# Nanobody substitutions against a Paracoccus type III secretion protein

The target was a type III secretion protein from Paracoccus, possibly a single domain of it. The binding site lay mostly on helices, where hydrophobic side chains sat among polar and charged ones.

Target sequence: MMTSAVPADQTDDLHLLMATAILCGQRGVEAHLLPVFDSWALAYPRDALAGIGRGLYLLGQGDAESAFQTIRHAAENSLTRADQARDVLESLAADLPQYAG

Starting nanobody (VHH) sequence: EVQLVESGGGLVQPGGSLRLSCAASGRTSSIITMAWFRQAPGQEREFVAGINLIFEVTLYADSVRGRFTNSRDNSKNTLYLQMNSLRAEDTAVYYCAAKGAADLELDNFSPETSYWGQGTLVTVSS

Folding the sequences together gives this model.
Amino acid sequence: MMTSAVPADQTDDLHLLMATAILCGQRGVEAHLLPVFDSWALAYPRDALAGIGRGLYLLGQGDAESAFQTIRHAAENSLTRADQARDVLESLAADLPQYAG
Amino acid sequence: EVQLVESGGGLVQPGGSLRLSCAASGRTSSIITMAWFRQAPGQEREFVAGINLIFEVTLYADSVRGRFTNSRDNSKNTLYLQMNSLRAEDTAVYYCAAKGAADLELDNFSPETSYWGQGTLVTVSS
Repeated sequence: MMTSAVPADQTDDLHLLMATAILCGQRGVEAHLLPVFDSWALAYPRDALAGIGRGLYLLGQGDAESAFQTIRHAAENSLTRADQARDVLESLAADLPQYAG
Repeated sequence: EVQLVESGGGLVQPGGSLRLSCAASGRTSSIITMAWFRQAPGQEREFVAGINLIFEVTLYADSVRGRFTNSRDNSKNTLYLQMNSLRAEDTAVYYCAAKGAADLELDNFSPETSYWGQGTLVTVSS
């Protein structure tokens, strides 16, 4: 399968920051992570990564319902990484079936 | 579900190299994080290397950083561990593990929510 359409230079710095923010969010670190997701969304409004990250952050905060809604919205409304958003949604549905509907 | 099959283990001299493979099958779209763990006789299982498949972020244990490299082939759902400059203390059974998006920790895989392979033996001996 082809890799993401996001340019390689942006995958170096901002992508690493996004990955760090998501991992910290999953561990329950405070809300200063949201500006990272917002920055990506401003830079790449049709890319699903911000929605994926925000959703996984919400899951780490205990809000699974909002997590599913946020990731579903990203999967439905993005031009790039929409397939990754669908994969994440499917993975969460397998892990947490009570919120899949 | 998900099945993981490791291969590539064997006997190698100190300073040598091996490449381990972990082939995933089944519902592989549900796999978001993969890792290698190892267990030497009489020791607890320890983390070696992990990767997040969404962001392609890799974490290595201090003992292997600089010598081992994770990589993957998305089209084959296969995770590789390239092991260089092998030492006697690298002797262990190496296990592949995978889990979904609900827990993205790279170095902590719960037995209840993770899939595990059968392991492949690496022996580093002269």

All structures and effects described here came from comparing computed models of the complex, and none was measured. Residues are numbered sequentially along each chain, without an antibody numbering scheme.

At the start, the binder's CDR1 loop lay against target Val88, Glu90 and Ser91. CDR2 met Ala19, Ile22, Leu49 and Val88, while CDR3 reached Leu23, Gln26, Ser91, Leu92 and Asp95. Each variant was compared with the baseline, meaning the best design up to that point.

## 1. Alanine 102 to valine

Changing alanine 102 to valine in CDR3 was predicted to stabilize the complex. Alanine had rested against target Asp95 and hydrogen-bonded to it through the backbone. Valine still touched Asp95, also reached target Leu96, and made its backbone bond to target Gln26 instead. The branched side chain probably covered more hydrophobic surface. This variant became the baseline.

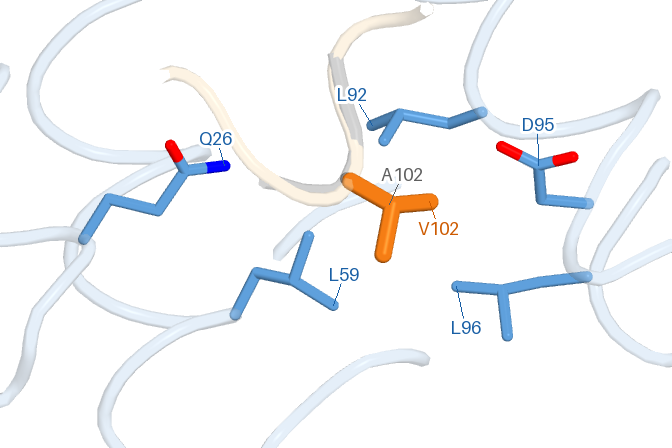
Alanine 102 to valine, with the old side chain gray, the new one orange, and target residues including Gln26, Asp95 and Leu96 blue. Each close-up shows one of several predicted models, with close polar atoms joined by dashes; the description keeps to bonds found in a majority of the models.

## 2. Leucine 53 to tryptophan

The CDR2 substitution of leucine 53 to tryptophan was expected to give a stronger binder. Leucine had only grazed target Gln84, whereas tryptophan lay against Met2, Gln84 and Asp87 and hydrogen-bonded to Asp87. Its broad ring and NH donor plausibly suited this partly polar surface. The pose also shifted, bringing binder Ile54 onto target Ile52 and binder Ala101 onto target Val88. The tryptophan was carried forward.

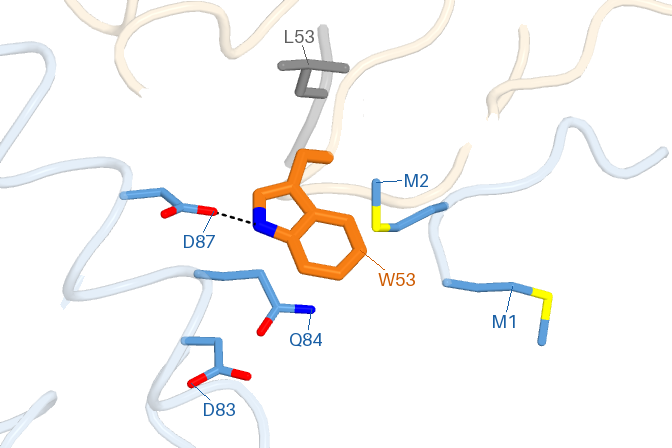
Leucine 53 to tryptophan, with target Met2, Gln84 and Asp87.

## 3. Glutamate 56 to phenylalanine and glutamate 105 to isoleucine

Together, glutamate 56 to phenylalanine in CDR2 and glutamate 105 to isoleucine in CDR3 were predicted to be harmful. Position 56 lost its hydrogen bond to target Gln84, while Ile105 settled against target Leu23 and Arg27, which the glutamate had only brushed. The binder also moved, so the cost could not be assigned to either substitution. Neither was kept.

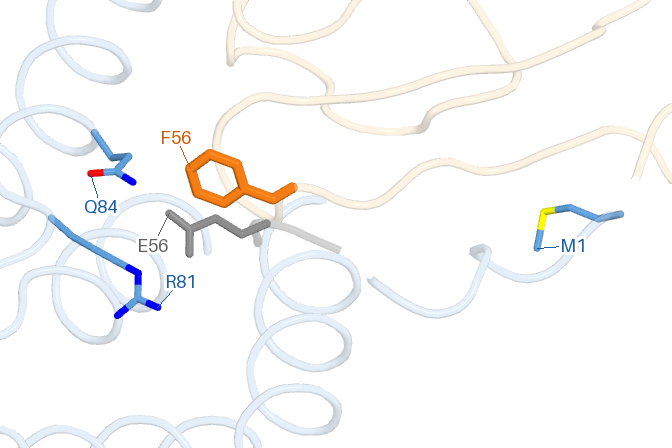
Glutamate 56 to phenylalanine, with target Met1, Arg81 and Gln84.

## 4. Alanine 101 to serine and aspartate 103 to asparagine

A CDR3 variant combining alanine 101 to serine with aspartate 103 to asparagine was expected to be a much weaker binder. Ala101 had nestled against target Val88 and Leu92, its backbone hydrogen-bonded to Gln26 and Ser91, while binder Asp103 hardly met Gln26. The variant could not be placed reliably and was dropped. A hydroxyl may have been unwelcome among hydrophobic neighbors, though the serine's effect was not isolated.

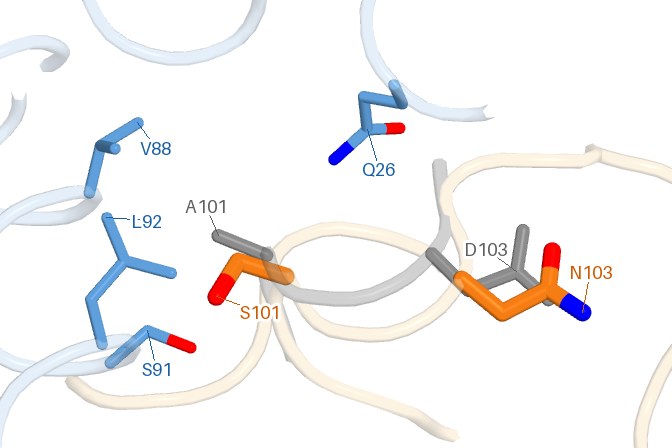
Alanine 101 to serine and aspartate 103 to asparagine, overlaid on the earlier design's pose, with target Gln26, Val88, Ser91 and Leu92.

## 5. Alanine 101 to methionine

On its own, alanine 101 to methionine was predicted to destabilize the complex severely. No dependable binding arrangement emerged. The space by target Val88 and Leu92 probably had room for a methyl group but not a long side chain, even a hydrophobic one. Alanine stayed.

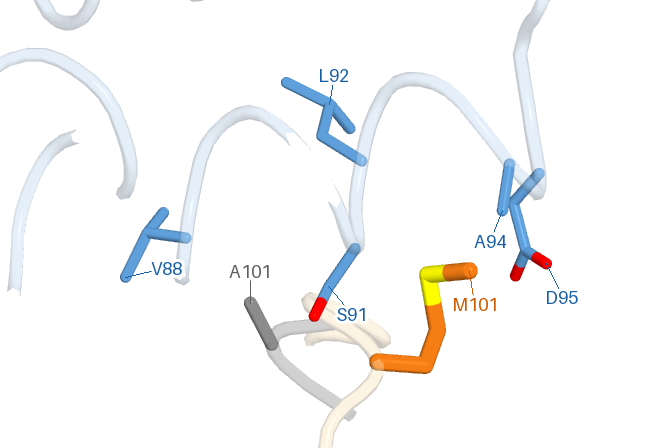
Alanine 101 to methionine, with target Val88, Ser91 and Leu92.

## 6. Alanine 101 to proline and aspartate 103 to serine

Pairing alanine 101 to proline with aspartate 103 to serine was predicted to be very harmful, and left the binder's position uncertain. Proline lacks a backbone NH and restricts loop shape, so it may have disrupted the hydrogen bonding to target Gln26 and Ser91. The serine could also have contributed, and both were discarded.

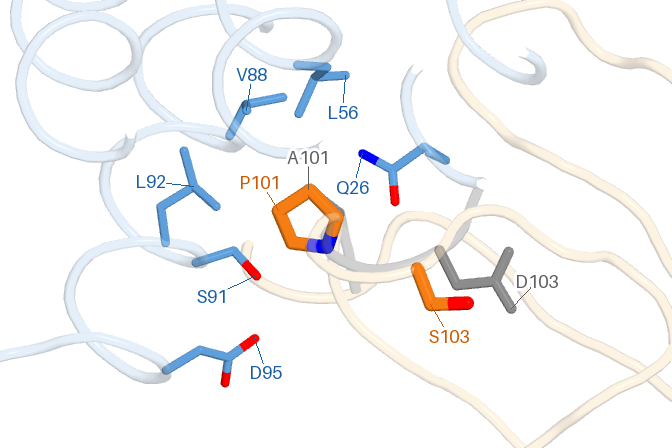
Alanine 101 to proline and aspartate 103 to serine, with target Gln26, Val88, Ser91 and Leu92.

## 7. Aspartate 103 to phenylalanine

A weaker binder was expected from changing aspartate 103 to phenylalanine. Both residues only skimmed target Gln26, so direct contacts did not explain the loss, although the pose did shift. The baseline kept its aspartate.

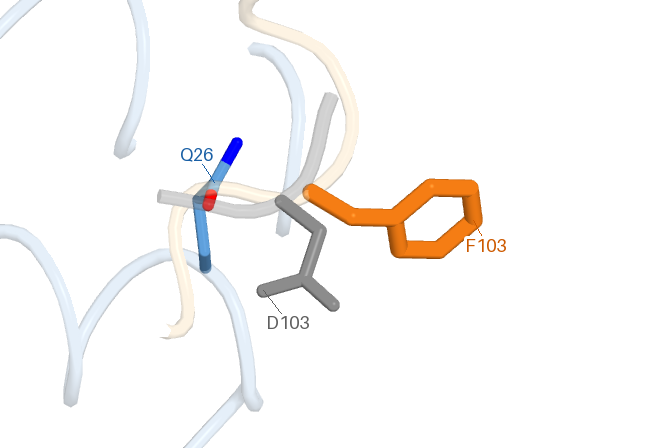
Aspartate 103 to phenylalanine, with target Gln26.

## 8. Glutamate 56 to valine

Glutamate 56 to valine was predicted to be harmless, though no improvement. Valine gave up the hydrogen bond to target Gln84 and found no lasting partner, and binder Ile54 lost touch with target Ile52. Those contacts therefore seemed dispensable, suggesting that the missing hydrogen bond alone did not account for variant 3. The baseline was unchanged.

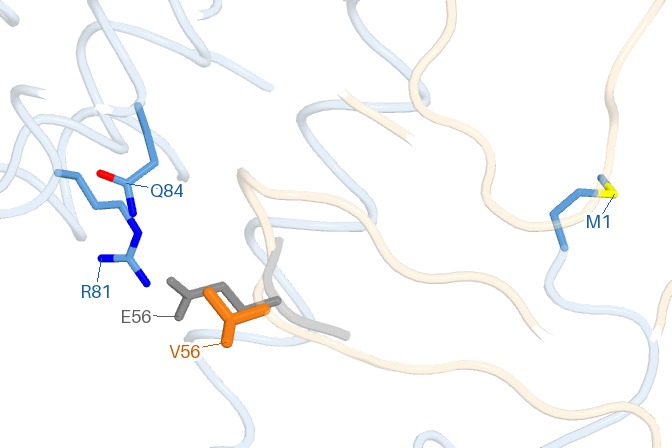
Glutamate 56 to valine, with target Met1, Arg81 and Gln84.

## 9. Isoleucine 54 to tyrosine

In CDR2, isoleucine 54 to tyrosine was predicted to destabilize the complex greatly. Isoleucine had fitted against target Ile52, Gln84 and Val88, but with tyrosine there was no trustworthy pose. The rigid, hydroxyl-tipped ring was probably too large or too polar for this mostly aliphatic patch, and it was rejected.

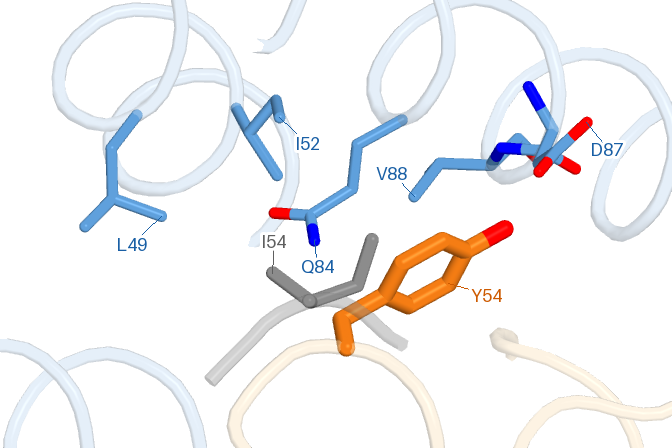
Isoleucine 54 to tyrosine, with target Ile52, Gln84 and Val88.

## 10. Valine 102 to leucine

Changing valine 102 to leucine was predicted to be helpful. Leucine preserved the backbone hydrogen bond to target Gln26 and the contact with Asp95, and added packing against Leu92. As in variant 1, a larger aliphatic side chain appeared to reach more hydrophobic surface. This design became the baseline.

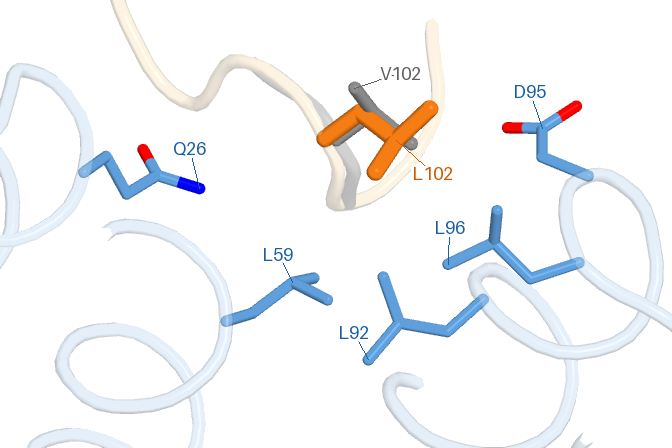
Valine 102 to leucine, with target Gln26, Leu92 and Asp95.

## 11. Arginine 27 to serine

The binder's CDR1 substitution of arginine 27 to serine left predicted stability about the same. Arginine had made only glancing contact with target Ala94, and serine made none that persisted. The position seemed peripheral, and the serine was not adopted.

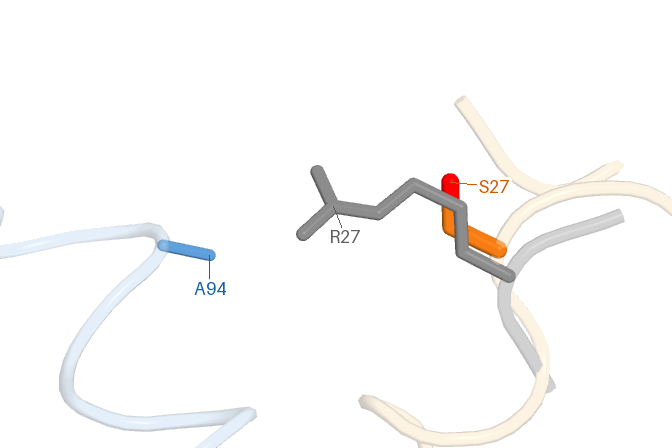
Binder arginine 27 to serine, with target Ala94.

## 12. Serine 29 to asparagine

With serine 29 to asparagine, also in CDR1, the variant was expected to bind about as well as the baseline. A hydrogen bond to target Glu90 gave way to simple packing against that residue. The bond may have been worth little, as is common where water competes for polar groups. Serine was retained.

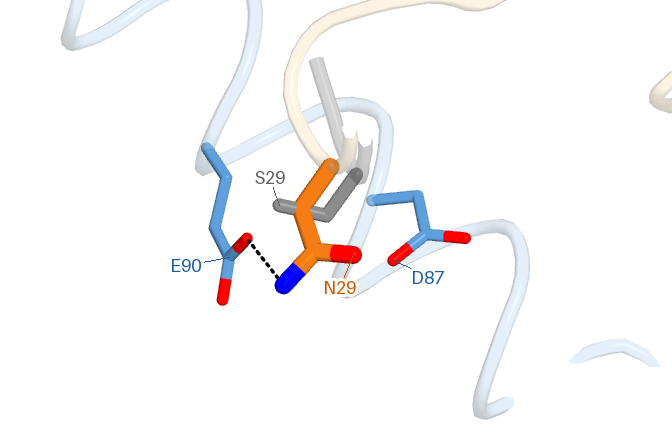
Serine 29 to asparagine, with target Asp87 and Glu90.

## 13. Isoleucine 54 to arginine

Isoleucine 54 to arginine was expected to make a far weaker binder. In the baseline, isoleucine sat against target Gln84 and Val88, while the variant had no reliable placement. Arginine, like tyrosine, is larger and more polar than isoleucine, which suggested a need for a compact hydrophobic residue. Isoleucine remained.

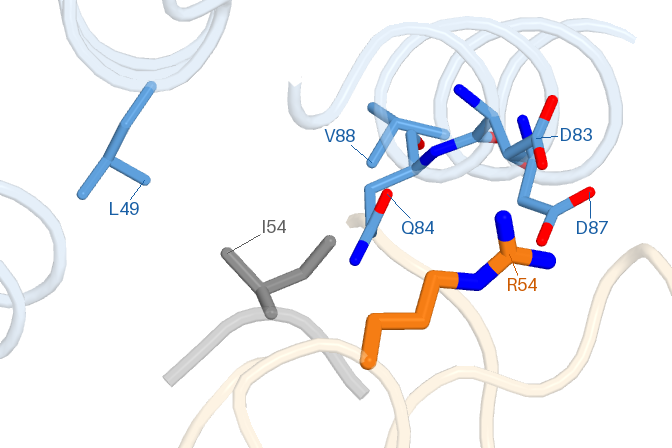
Isoleucine 54 to arginine, overlaid on the earlier design's pose, with target Leu49, Gln84, Asp87 and Val88.

## 14. Alanine 101 to tyrosine

Substantial harm was predicted for alanine 101 to tyrosine, and the complex could not be modelled with confidence. As with methionine, extra bulk beside target Val88 and Leu92 probably kept the loop's backbone from its hydrogen-bond partners. The variant was set aside.

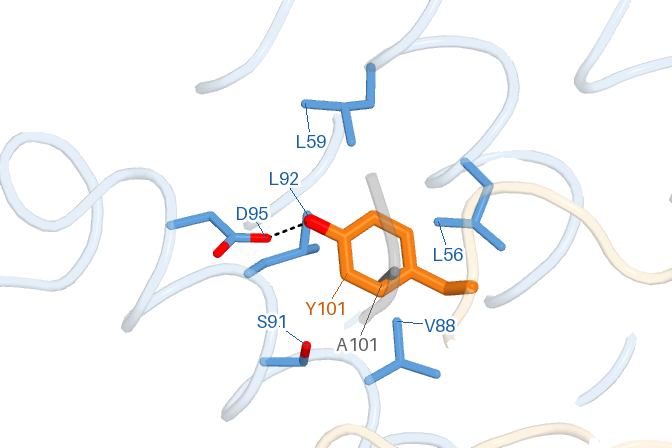
Alanine 101 to tyrosine, with target Val88, Ser91 and Leu92.

## 15. Phenylalanine 55 to aspartate

Changing phenylalanine 55 to aspartate in CDR2 was predicted to be harmless. The ring had covered target Ala19, Ile22 and Leu23, whereas aspartate touched Ala19 and Leu49 and formed a backbone hydrogen bond to His15. Binder Val57 gained contact with target His15 and Ala19, and binder Glu105 stopped packing against target Arg27. Gains and losses apparently balanced, and the baseline stood.

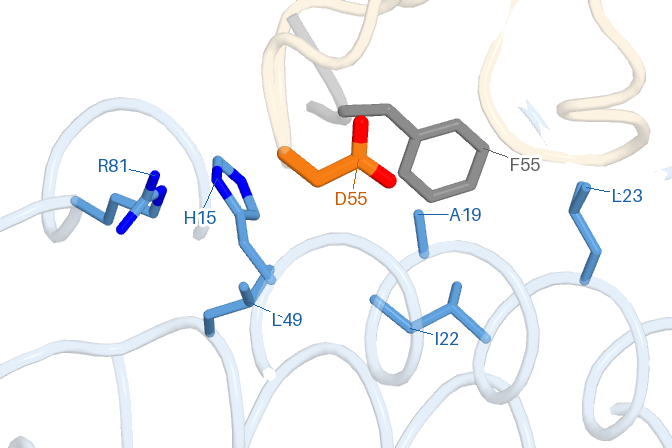
Phenylalanine 55 to aspartate, with target His15, Ala19, Ile22, Leu23 and Leu49.

## 16. Isoleucine 32 to threonine and phenylalanine 55 to leucine

Isoleucine 32 to threonine in CDR1, combined with phenylalanine 55 to leucine, was predicted to stabilize the complex. Leucine maintained the packing against target Ala19, Ile22 and Leu23 and added a backbone hydrogen bond to His15. Threonine only grazed target Ser91, where isoleucine had contacted Asp87, Val88 and Ser91.

Elsewhere, binder Glu56 gained a hydrogen bond to target Gln84. Binder Ser29 lost its bond to target Glu90, and binder Ser30 and Trp53 lost their packing against target Ser91 and Gln84, respectively. Leucine may have let the backbone approach His15 while still covering the hydrophobic patch, but neither substitution was tested alone. Both were kept.

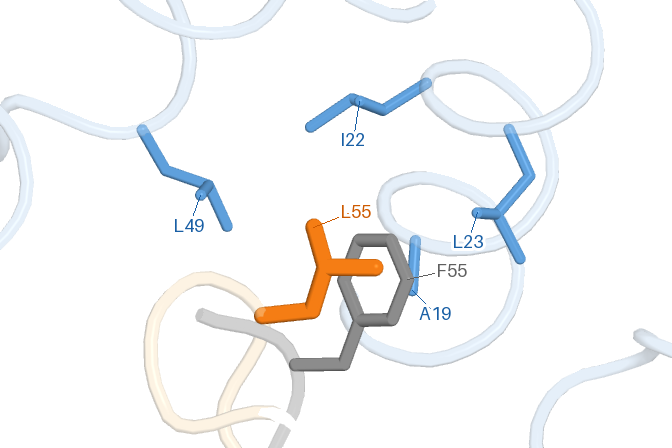
Phenylalanine 55 to leucine, with target Ala19, Ile22, Leu23 and Leu49.

## The resulting design

Variant 16 was the best overall, differing from the start by Thr32, Trp53, Leu55 and Leu102. It was expected to be a much stronger binder than the starting nanobody, and its interface was modelled with confidence.

Final sequence: EVQLVESGGGLVQPGGSLRLSCAASGRTSSITTMAWFRQAPGQEREFVAGINWILEVTLYADSVRGRFTNSRDNSKNTLYLQMNSLRAEDTAVYYCAAKGALDLELDNFSPETSYWGQGTLVTVSS

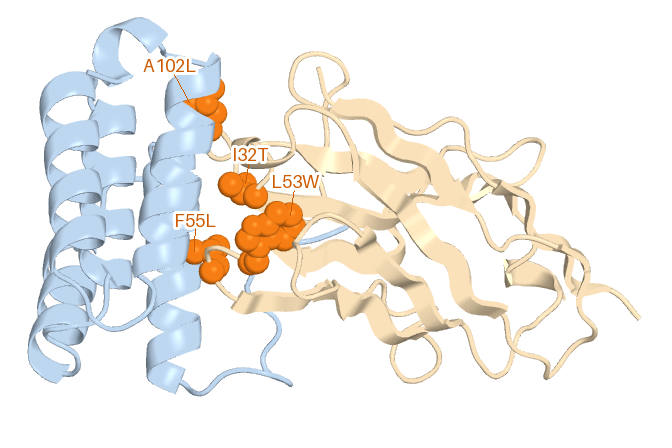
The whole final complex, with the target pale blue, the binder pale orange, and side chains that differ from the start as orange spheres.

## What the target wanted from a binder

The predictions favored well-sized hydrophobic side chains supported by backbone hydrogen bonds. In CDR3, that meant a small alanine at 101 against target Val88 and Leu92, and a longer leucine at 102 against Leu92 and Asp95. The backbones of binder Ala101, Leu102 and Leu104 bonded to target Gln26, and those of binder Ser30 and Ala101 to target Ser91.

In CDR2, they favored isoleucine at 54 against target Ile52, Gln84 and Val88. Position 55 was more tolerant, with leucine favored when paired with Thr32. Tryptophan at 53 helped when introduced, although it was not among the final design's main contacts. Salt bridges joined binder Glu56, Glu105 and framework Lys76 to target Arg81, Arg27 and Asp87, respectively, but their individual value was not established.

The predictions argued most strongly against bulk at 101, large polar residues at 54, and the paired changes at 101 and 103. They also disfavored phenylalanine at 103 and making both 56 and 105 hydrophobic at once.